The target is the bacterial small ribosomal subunit protein bS20.

Target sequence: MAHHKSAIKRIRTEQKARSRNRYYKRRVKEAIKSVLSSQNKEEALENFKRTVSLLDKLVNKRIFHRNKAANRKAKLARYINSLEQ

Starting nanobody, numbered sequentially along the chain: QVQLVESGGGVVQPGRSLRLSCAASGFTSRPDIMGWYRQAPGKQRELVARILVEDDITNYADSVKGRFTISRDNSKNTMYLQMNSLKPEDTAVYYCAAHASSPREGYRVHWGQGTQVTVSS

Co-folded model of the target and the binder:
Amino acid sequence: MAHHKSAIKRIRTEQKARSRNRYYKRRVKEAIKSVLSSQNKEEALENFKRTVSLLDKLVNKRIFHRNKAANRKAKLARYINSLEQ
Amino acid sequence: QVQLVESGGGVVQPGRSLRLSCAASGFTSRPDIMGWYRQAPGKQRELVARILVEDDITNYADSVKGRFTISRDNSKNTMYLQMNSLKPEDTAVYYCAAHASSPREGYRVHWGQGTQVTVSS
Repeated sequence: MAHHKSAIKRIRTEQKARSRNRYYKRRVKEAIKSVLSSQNKEEALENFKRTVSLLDKLVNKRIFHRNKAANRKAKLARYINSLEQ
Repeated sequence: QVQLVESGGGVVQPGRSLRLSCAASGFTSRPDIMGWYRQAPGKQRELVARILVEDDITNYADSVKGRFTISRDNSKNTMYLQMNSLKPEDTAVYYCAAHASSPREGYRVHWGQGTQVTVSS
């Protein structure tokens, strides 16, 4: 019987998932920082669009919670609307 | 009546530190994003630091990275800018800014009056 091999496969699968999740969480943080670092509204809007696309992808992958993603989008959108040019 | 009040400015020698404070009041809800800007004589106002308040995601201008730290104290509704290793180039009026997060306050930046920081020998 292959009970030990099944347990080893489960451990390896979990380690890959954790590494993938850390990668995407870092990408989200960097995307948000790009919006905050923008010098004008046009640049901020471009960086925001990429951030929205990333958040939507991660919600579909179940890496990021839908309500948390929506909250982040709303905050950044209000920020961009507060910029004059 | 939204109000932002800066304090902590002054005259210091190069290499010294200052800590600026920004007290916020009158917001119907906590601002999502706050920041520090500065304007030197004859120059345009420039970003120094921004923070996405609840997420503690920060961004700094390259000229201050590693020397300045933006932080916040929720219990006092106060934002800070710790300025270490000050240089003459840091001489400016420093402004606190808040990006309103409710329709009552509008989708605009609210500014403080500014506090003068002068770094000279």

All structures and binding outcomes here are computed predictions, and none has been checked by experiment.

The first mutant changes Ile57 to Tyr in the binder's CDR2 and is predicted to bind more weakly than the starting design. Ile57 rests against the target's helical Ile32 and Lys33. A large ring may fit poorly there, but the mutant cannot be placed reliably, so its contacts are unknown. The starting design remains the current lead.

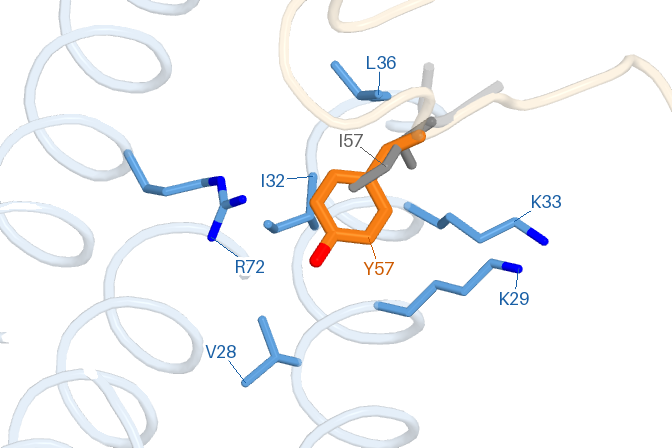
Ile57 to Tyr, with the old side chain in gray, the new one in orange, and target residues including Ile32 and Lys33 in blue. Each close-up shows one of several predicted models, with close polar atoms joined by dashes; the text follows the consensus of the predictions, so the two can differ.

Combining Asp55 to Ser with Ile57 to Leu also weakens predicted binding. Serine cannot make Asp55's salt bridges to target Arg72 and Lys75, and leucine branches differently from the isoleucine beside target Ile32. No dependable structure emerges, and either edit could be responsible.

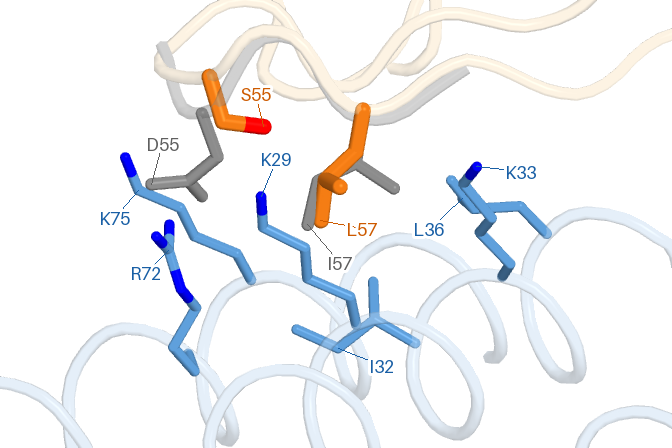
Asp55 to Ser and Ile57 to Leu, near target Ile32, Lys33, Arg72 and Lys75.

Asp55 to Gly alone leaves predicted binding about the same. Glycine loses the salt bridges and only grazes target Arg72. Its neighbors may compensate: binder Asp32 gains a salt bridge to target Lys75, and binder Glu54 gains hydrogen bonds to target Asn71 and Arg72. The edit is not kept.

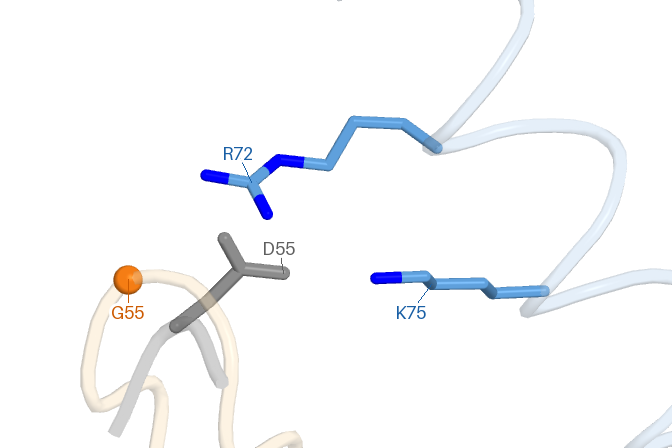
Asp55 to Gly, beside target Arg72 and Lys75.

With Leu52 to Val, in CDR2, the nanobody is predicted to bind more weakly. Leu52 leans on target Lys75, whose long side chain offers a nonpolar surface. The shorter valine may fall short of it, though the mutant's placement is too uncertain to tell.

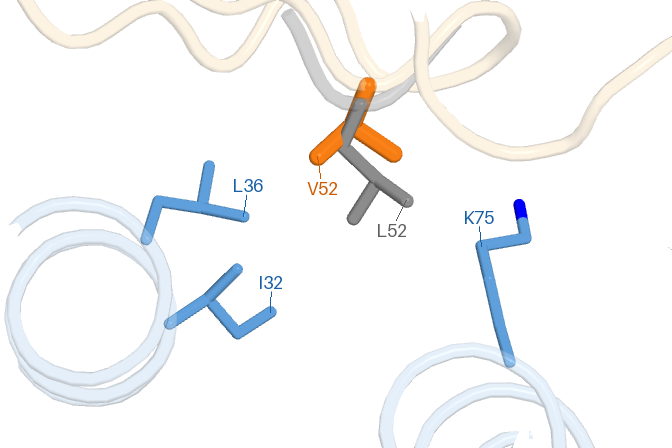
Leu52 to Val, with target Ile32, Leu36 and Lys75.

Thr58 to Asp makes no appreciable difference to predicted binding and is set aside. Both residues sit at the fringe of target Lys33, and the added negative charge forms no salt bridge with it.

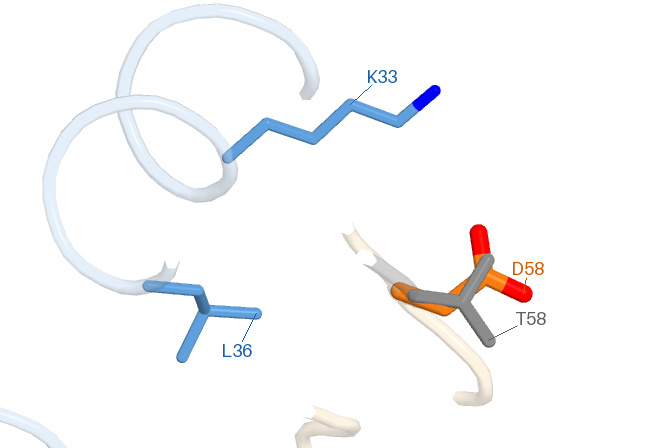
Thr58 to Asp, near target Lys33 and Leu36.

The Asn59 to Phe mutant is predicted to bind far more tightly and becomes the current lead. This CDR2 position meets target Leu36 and Ser37 both before and after. Since the partners are unchanged, the gain probably comes from covering the leucine with a nonpolar side chain in place of a polar amide.

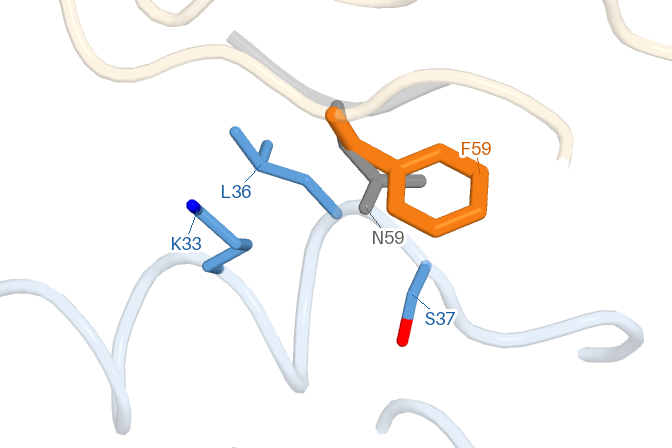
Asn59 to Phe, with target Lys33, Leu36 and Ser37.

Arg50 to Tyr together with Phe59 to Thr gives much weaker predicted binding. In the current lead, CDR2's Arg50 lies against target Leu36 and Tyr79, hydrogen bonding to the leucine's backbone and to the tyrosine. In the mutant the binder shifts: Tyr50 bonds to the backbone of target Lys29 and meets Ile32, Lys33 and Leu36, while Thr59 only brushes target Lys33. Binder Ile33 also loses contact with target Tyr79. Both edits remove contacts, so their shares cannot be separated.

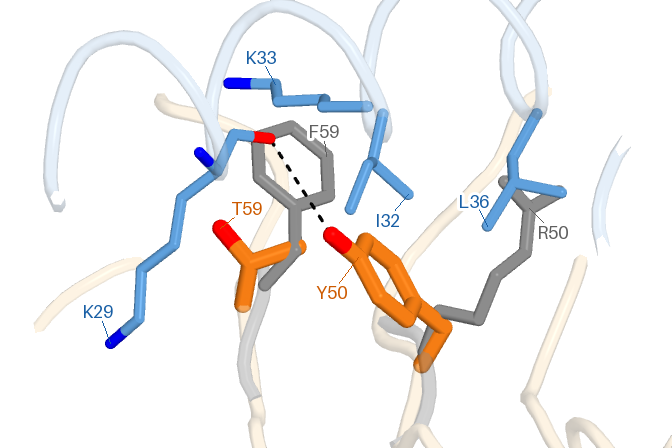
Arg50 to Tyr and Phe59 to Thr, with the old binder laid onto the new pose near target Lys29, Ile32, Lys33 and Leu36.

A mutant carrying Ile57 to Glu and Phe59 to His is predicted to bind far more weakly. Glu57 still touches target Lys29 and Ile32, though no longer Lys33, and His59 still meets target Leu36 and Ser37. Most contacts survive, so the likely cost is chemical: more polar side chains now face a hydrophobic patch.

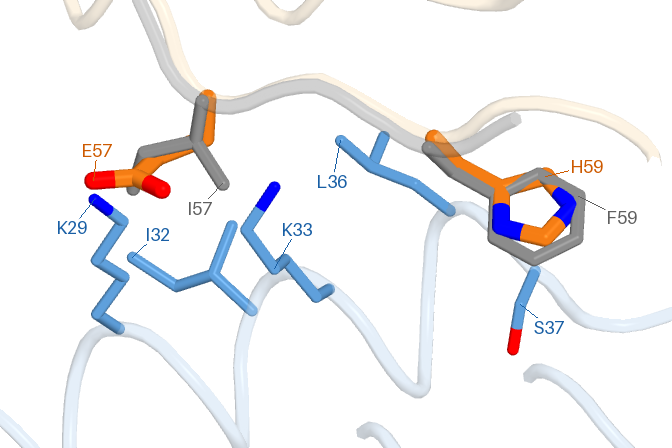
Ile57 to Glu and Phe59 to His, along target Lys29, Ile32, Leu36 and Ser37.

Pairing Arg50 to Thr with Ser101 to Thr sharply weakens predicted binding. Thr50 hardly reaches target Leu36 and makes none of arginine's hydrogen bonds, and binder Phe59 loses its hold on that leucine too. Position 101, in CDR3, skims target Arg78 either way, which makes position 50 the likelier cause without isolating it.

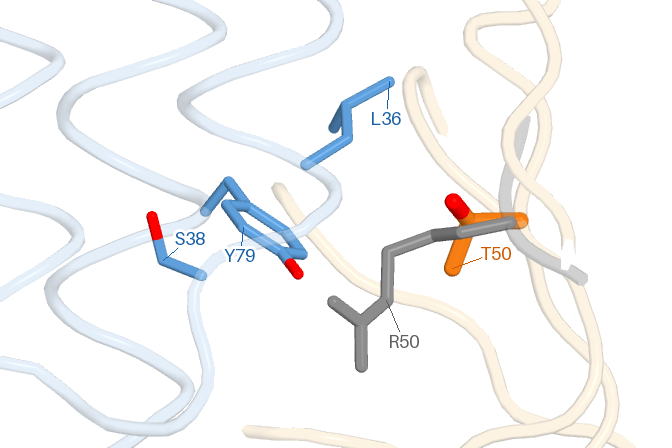
Arg50 to Thr, with target Leu36, Ser38 and Tyr79.

After Val109 to Tyr, in CDR3, the nanobody is predicted to bind much more weakly. Valine scarcely meets target Ser82, whereas tyrosine reaches target Tyr79. Meanwhile, the salt bridges from binder Asp32 to target Arg78 and from binder Asp55 to target Lys75 disappear. Accommodating the ring seems to disturb more useful interactions elsewhere.

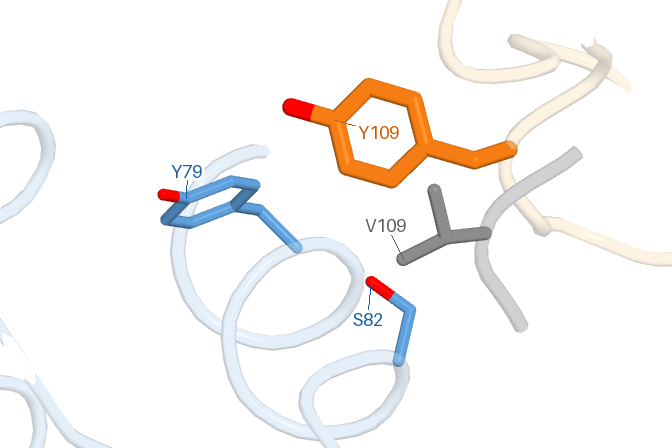
Val109 to Tyr, beside target Tyr79 and Ser82.

Phe59 to Val with Ser101 to Pro is predicted to bind more tightly, and both edits pass into the current lead. Val59 keeps a nonpolar surface against target Leu36 and Ser37 and adds Lys33. Pro101 has no lasting target contact but may stiffen CDR3, where Tyr107 now settles against target Ser82. Either edit, or both, could supply the gain.

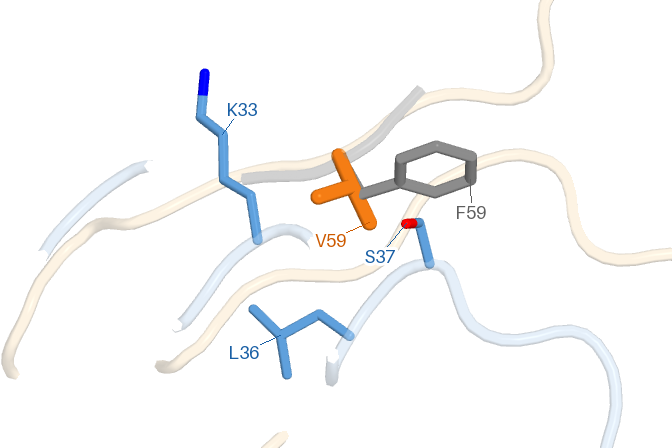
Phe59 to Val, with target Lys33, Leu36 and Ser37.

Predicted binding holds steady with Leu52 to Asp, which is not adopted. In the current lead, Leu52 only lightly touches target Ile32, Leu36 and Lys75. Aspartate forms a salt bridge with that lysine, a benefit perhaps offset by the cost of placing a charge near nonpolar residues.

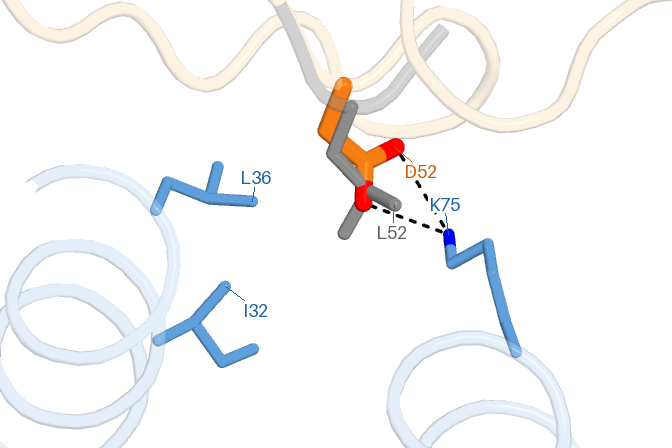
Leu52 to Asp, near target Ile32, Leu36 and Lys75.

Arg50 to Tyr plus Val109 to Met yields a mutant predicted to bind far more weakly. Tyr50 touches target Leu36 without arginine's hydrogen bonds, and Met109 reaches target Tyr79. The binder shifts, drawing its Ile57 away from target Ile32 and Lys33. Earlier mutants give reason to suspect both positions.

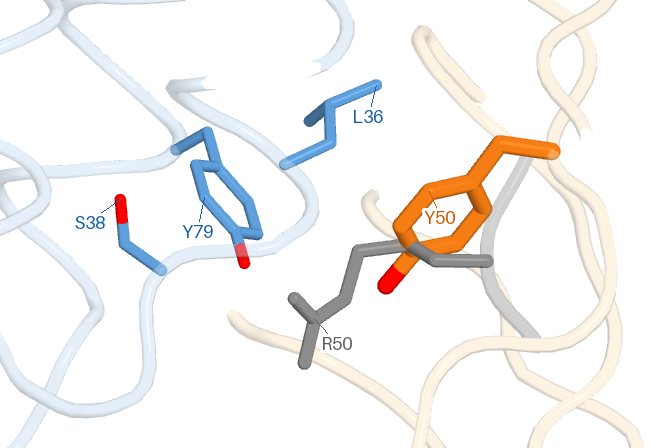
Arg50 to Tyr, with target Leu36, Ser38 and Tyr79.

Val59 to Asn restores the starting residue and weakens predicted binding. Asparagine keeps contact with target Leu36 and Ser37 but loses Lys33. Because Pro101 stays in place, this comparison supports the inference that position 59 itself favors a nonpolar side chain.

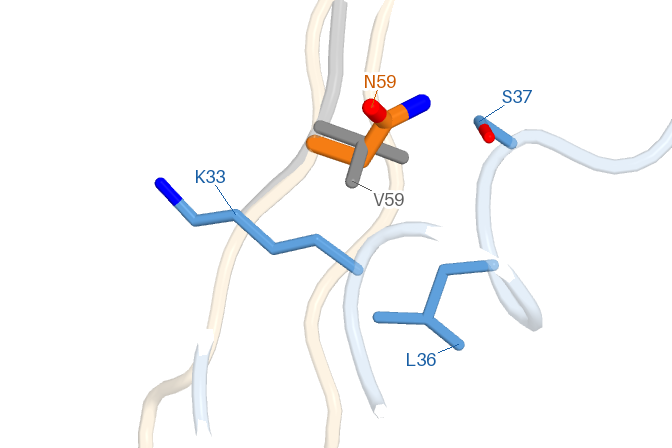
Val59 to Asn, beside target Lys33, Leu36 and Ser37.

The Val109 to Glu mutant is predicted to bind about as tightly as the current lead, which stands. Like valine, glutamate makes only glancing contact with target Ser82. A charge appears tolerable while this side chain stays at the rim of the interface.

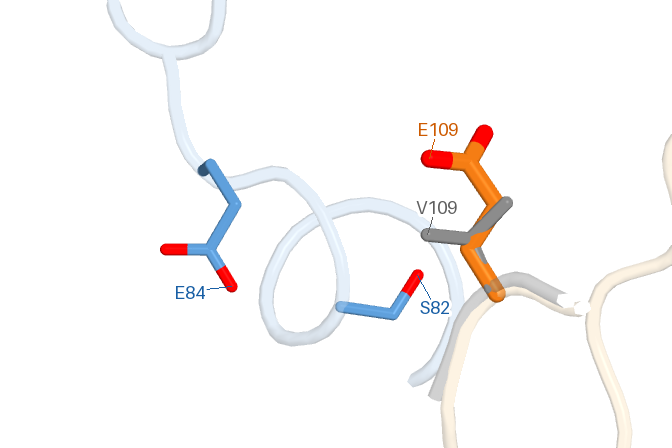
Val109 to Glu, near target Ser82 and Glu84.

His99 to Trp, in CDR3, leaves predicted binding essentially unchanged, and histidine is retained. Both rings lie against target Tyr79 and hydrogen bond to target Ser82, so tryptophan seems to do the same job despite its size.

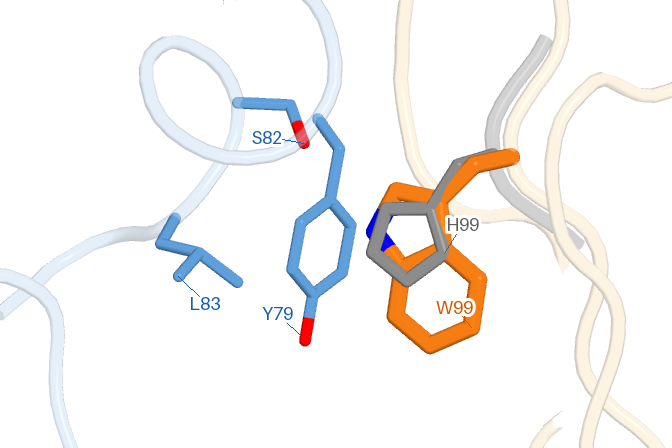
His99 to Trp, with target Tyr79, Ser82 and Leu83.

With Arg50 to Asp and Thr58 to Arg, the nanobody is predicted to bind far more weakly. The short Asp50 loses the hydrogen bonds and close packing with target Leu36 and Tyr79. Arg58, like threonine, stays at the edge of target Lys33, so an arginine there apparently cannot stand in for the one removed.

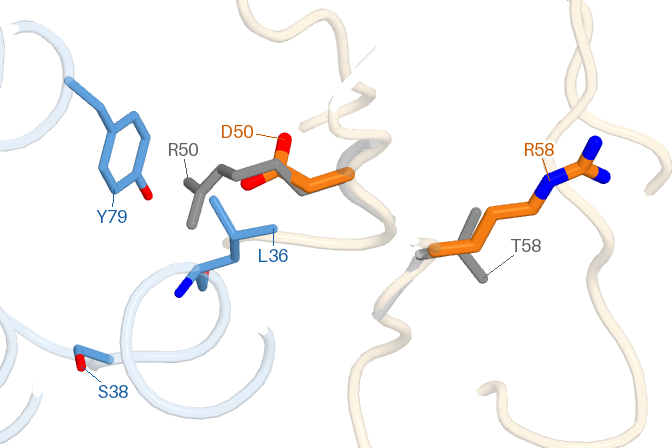
Arg50 to Asp and Thr58 to Arg, shown with target Leu36, Ser38 and Tyr79.

Weaker binding is predicted for His99 to Phe combined with Tyr107 to Ala. Phe99 keeps the contact with target Tyr79, but its ring cannot hydrogen bond to target Ser82. Ala107 touches target Asn81, giving up tyrosine's packing against target Arg78 and Ser82. Either loss could matter.

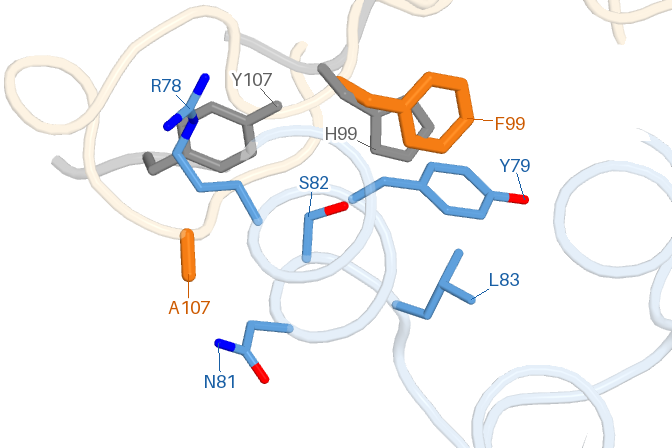
His99 to Phe and Tyr107 to Ala, near target Arg78, Tyr79, Asn81 and Ser82.

The Leu52 to Phe mutant is predicted to bind more tightly and takes over as the current lead. Where leucine made only faint contacts, the ring nestles among target Ile32, Leu36, Arg72, Lys75 and Leu76, apparently filling space between the helices. Nearby charges rearrange: binder Glu54 gains a salt bridge to target Arg72, while binder Asp55 loses its bridge to target Lys75.

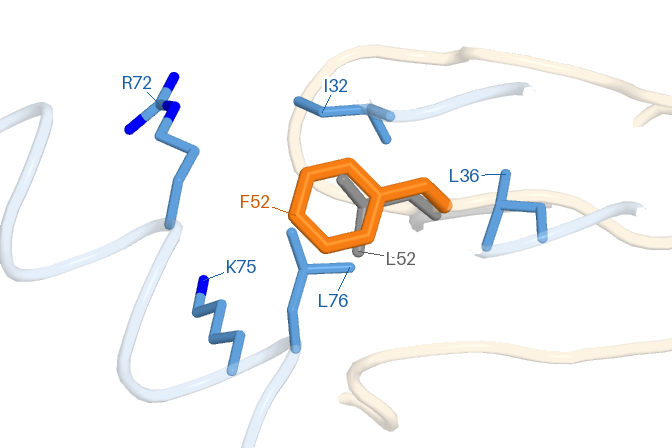
Leu52 to Phe, among target Ile32, Leu36, Arg72, Lys75 and Leu76.

The best design overall differs from the start by Leu52 to Phe, Asn59 to Val and Ser101 to Pro. It is predicted to bind far more tightly than the start, with a confidently modelled interface.

Final sequence: QVQLVESGGGVVQPGRSLRLSCAASGFTSRPDIMGWYRQAPGKQRELVARIFVEDDITVYADSVKGRFTISRDNSKNTMYLQMNSLKPEDTAVYYCAAHAPSPREGYRVHWGQGTQVTVSS

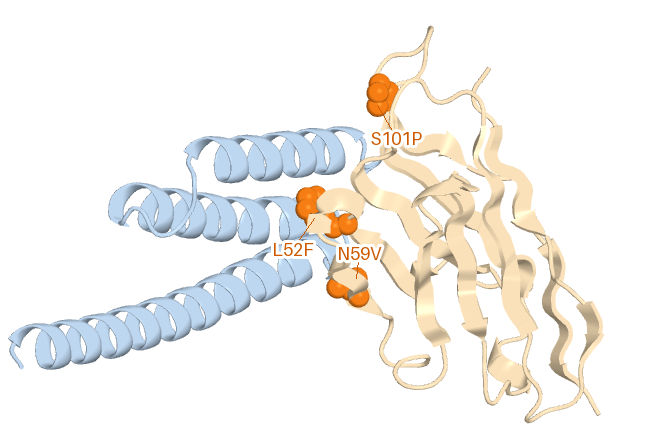
The whole final complex, with the target in pale blue, the binder in pale orange, and side chains that differ from the start as orange spheres.

The predictions favor a binder that covers the target's Ile32, Leu36 and Leu76 with well-fitted nonpolar side chains from CDR2: phenylalanine at 52, isoleucine at 57, and valine or phenylalanine at 59. Beside them, binder Ile33 and Arg50 span target Leu36 and Tyr79, with the arginine adding hydrogen bonds. Every mutant lacking Arg50 is predicted to bind far more weakly, although each also carries another edit.

Around this core, the binder's acidic Asp32, Glu54 and Asp55 meet the target's basic patch of Arg72, Lys75 and Arg78, though Asp55 can give way to glycine in the starting design. In CDR3, the favored designs have a hydrogen-bonding ring at 99 and tyrosine at 107, facing target Arg78, Tyr79 and Ser82, along with a proline at 101 whose separate contribution is unknown. Binder positions 58 and 109 tolerate an acidic residue without benefit. The predictions argue against replacing Arg50, putting polar side chains at 57 and 59, shortening 52 to valine, or introducing tyrosine at 57 or 109.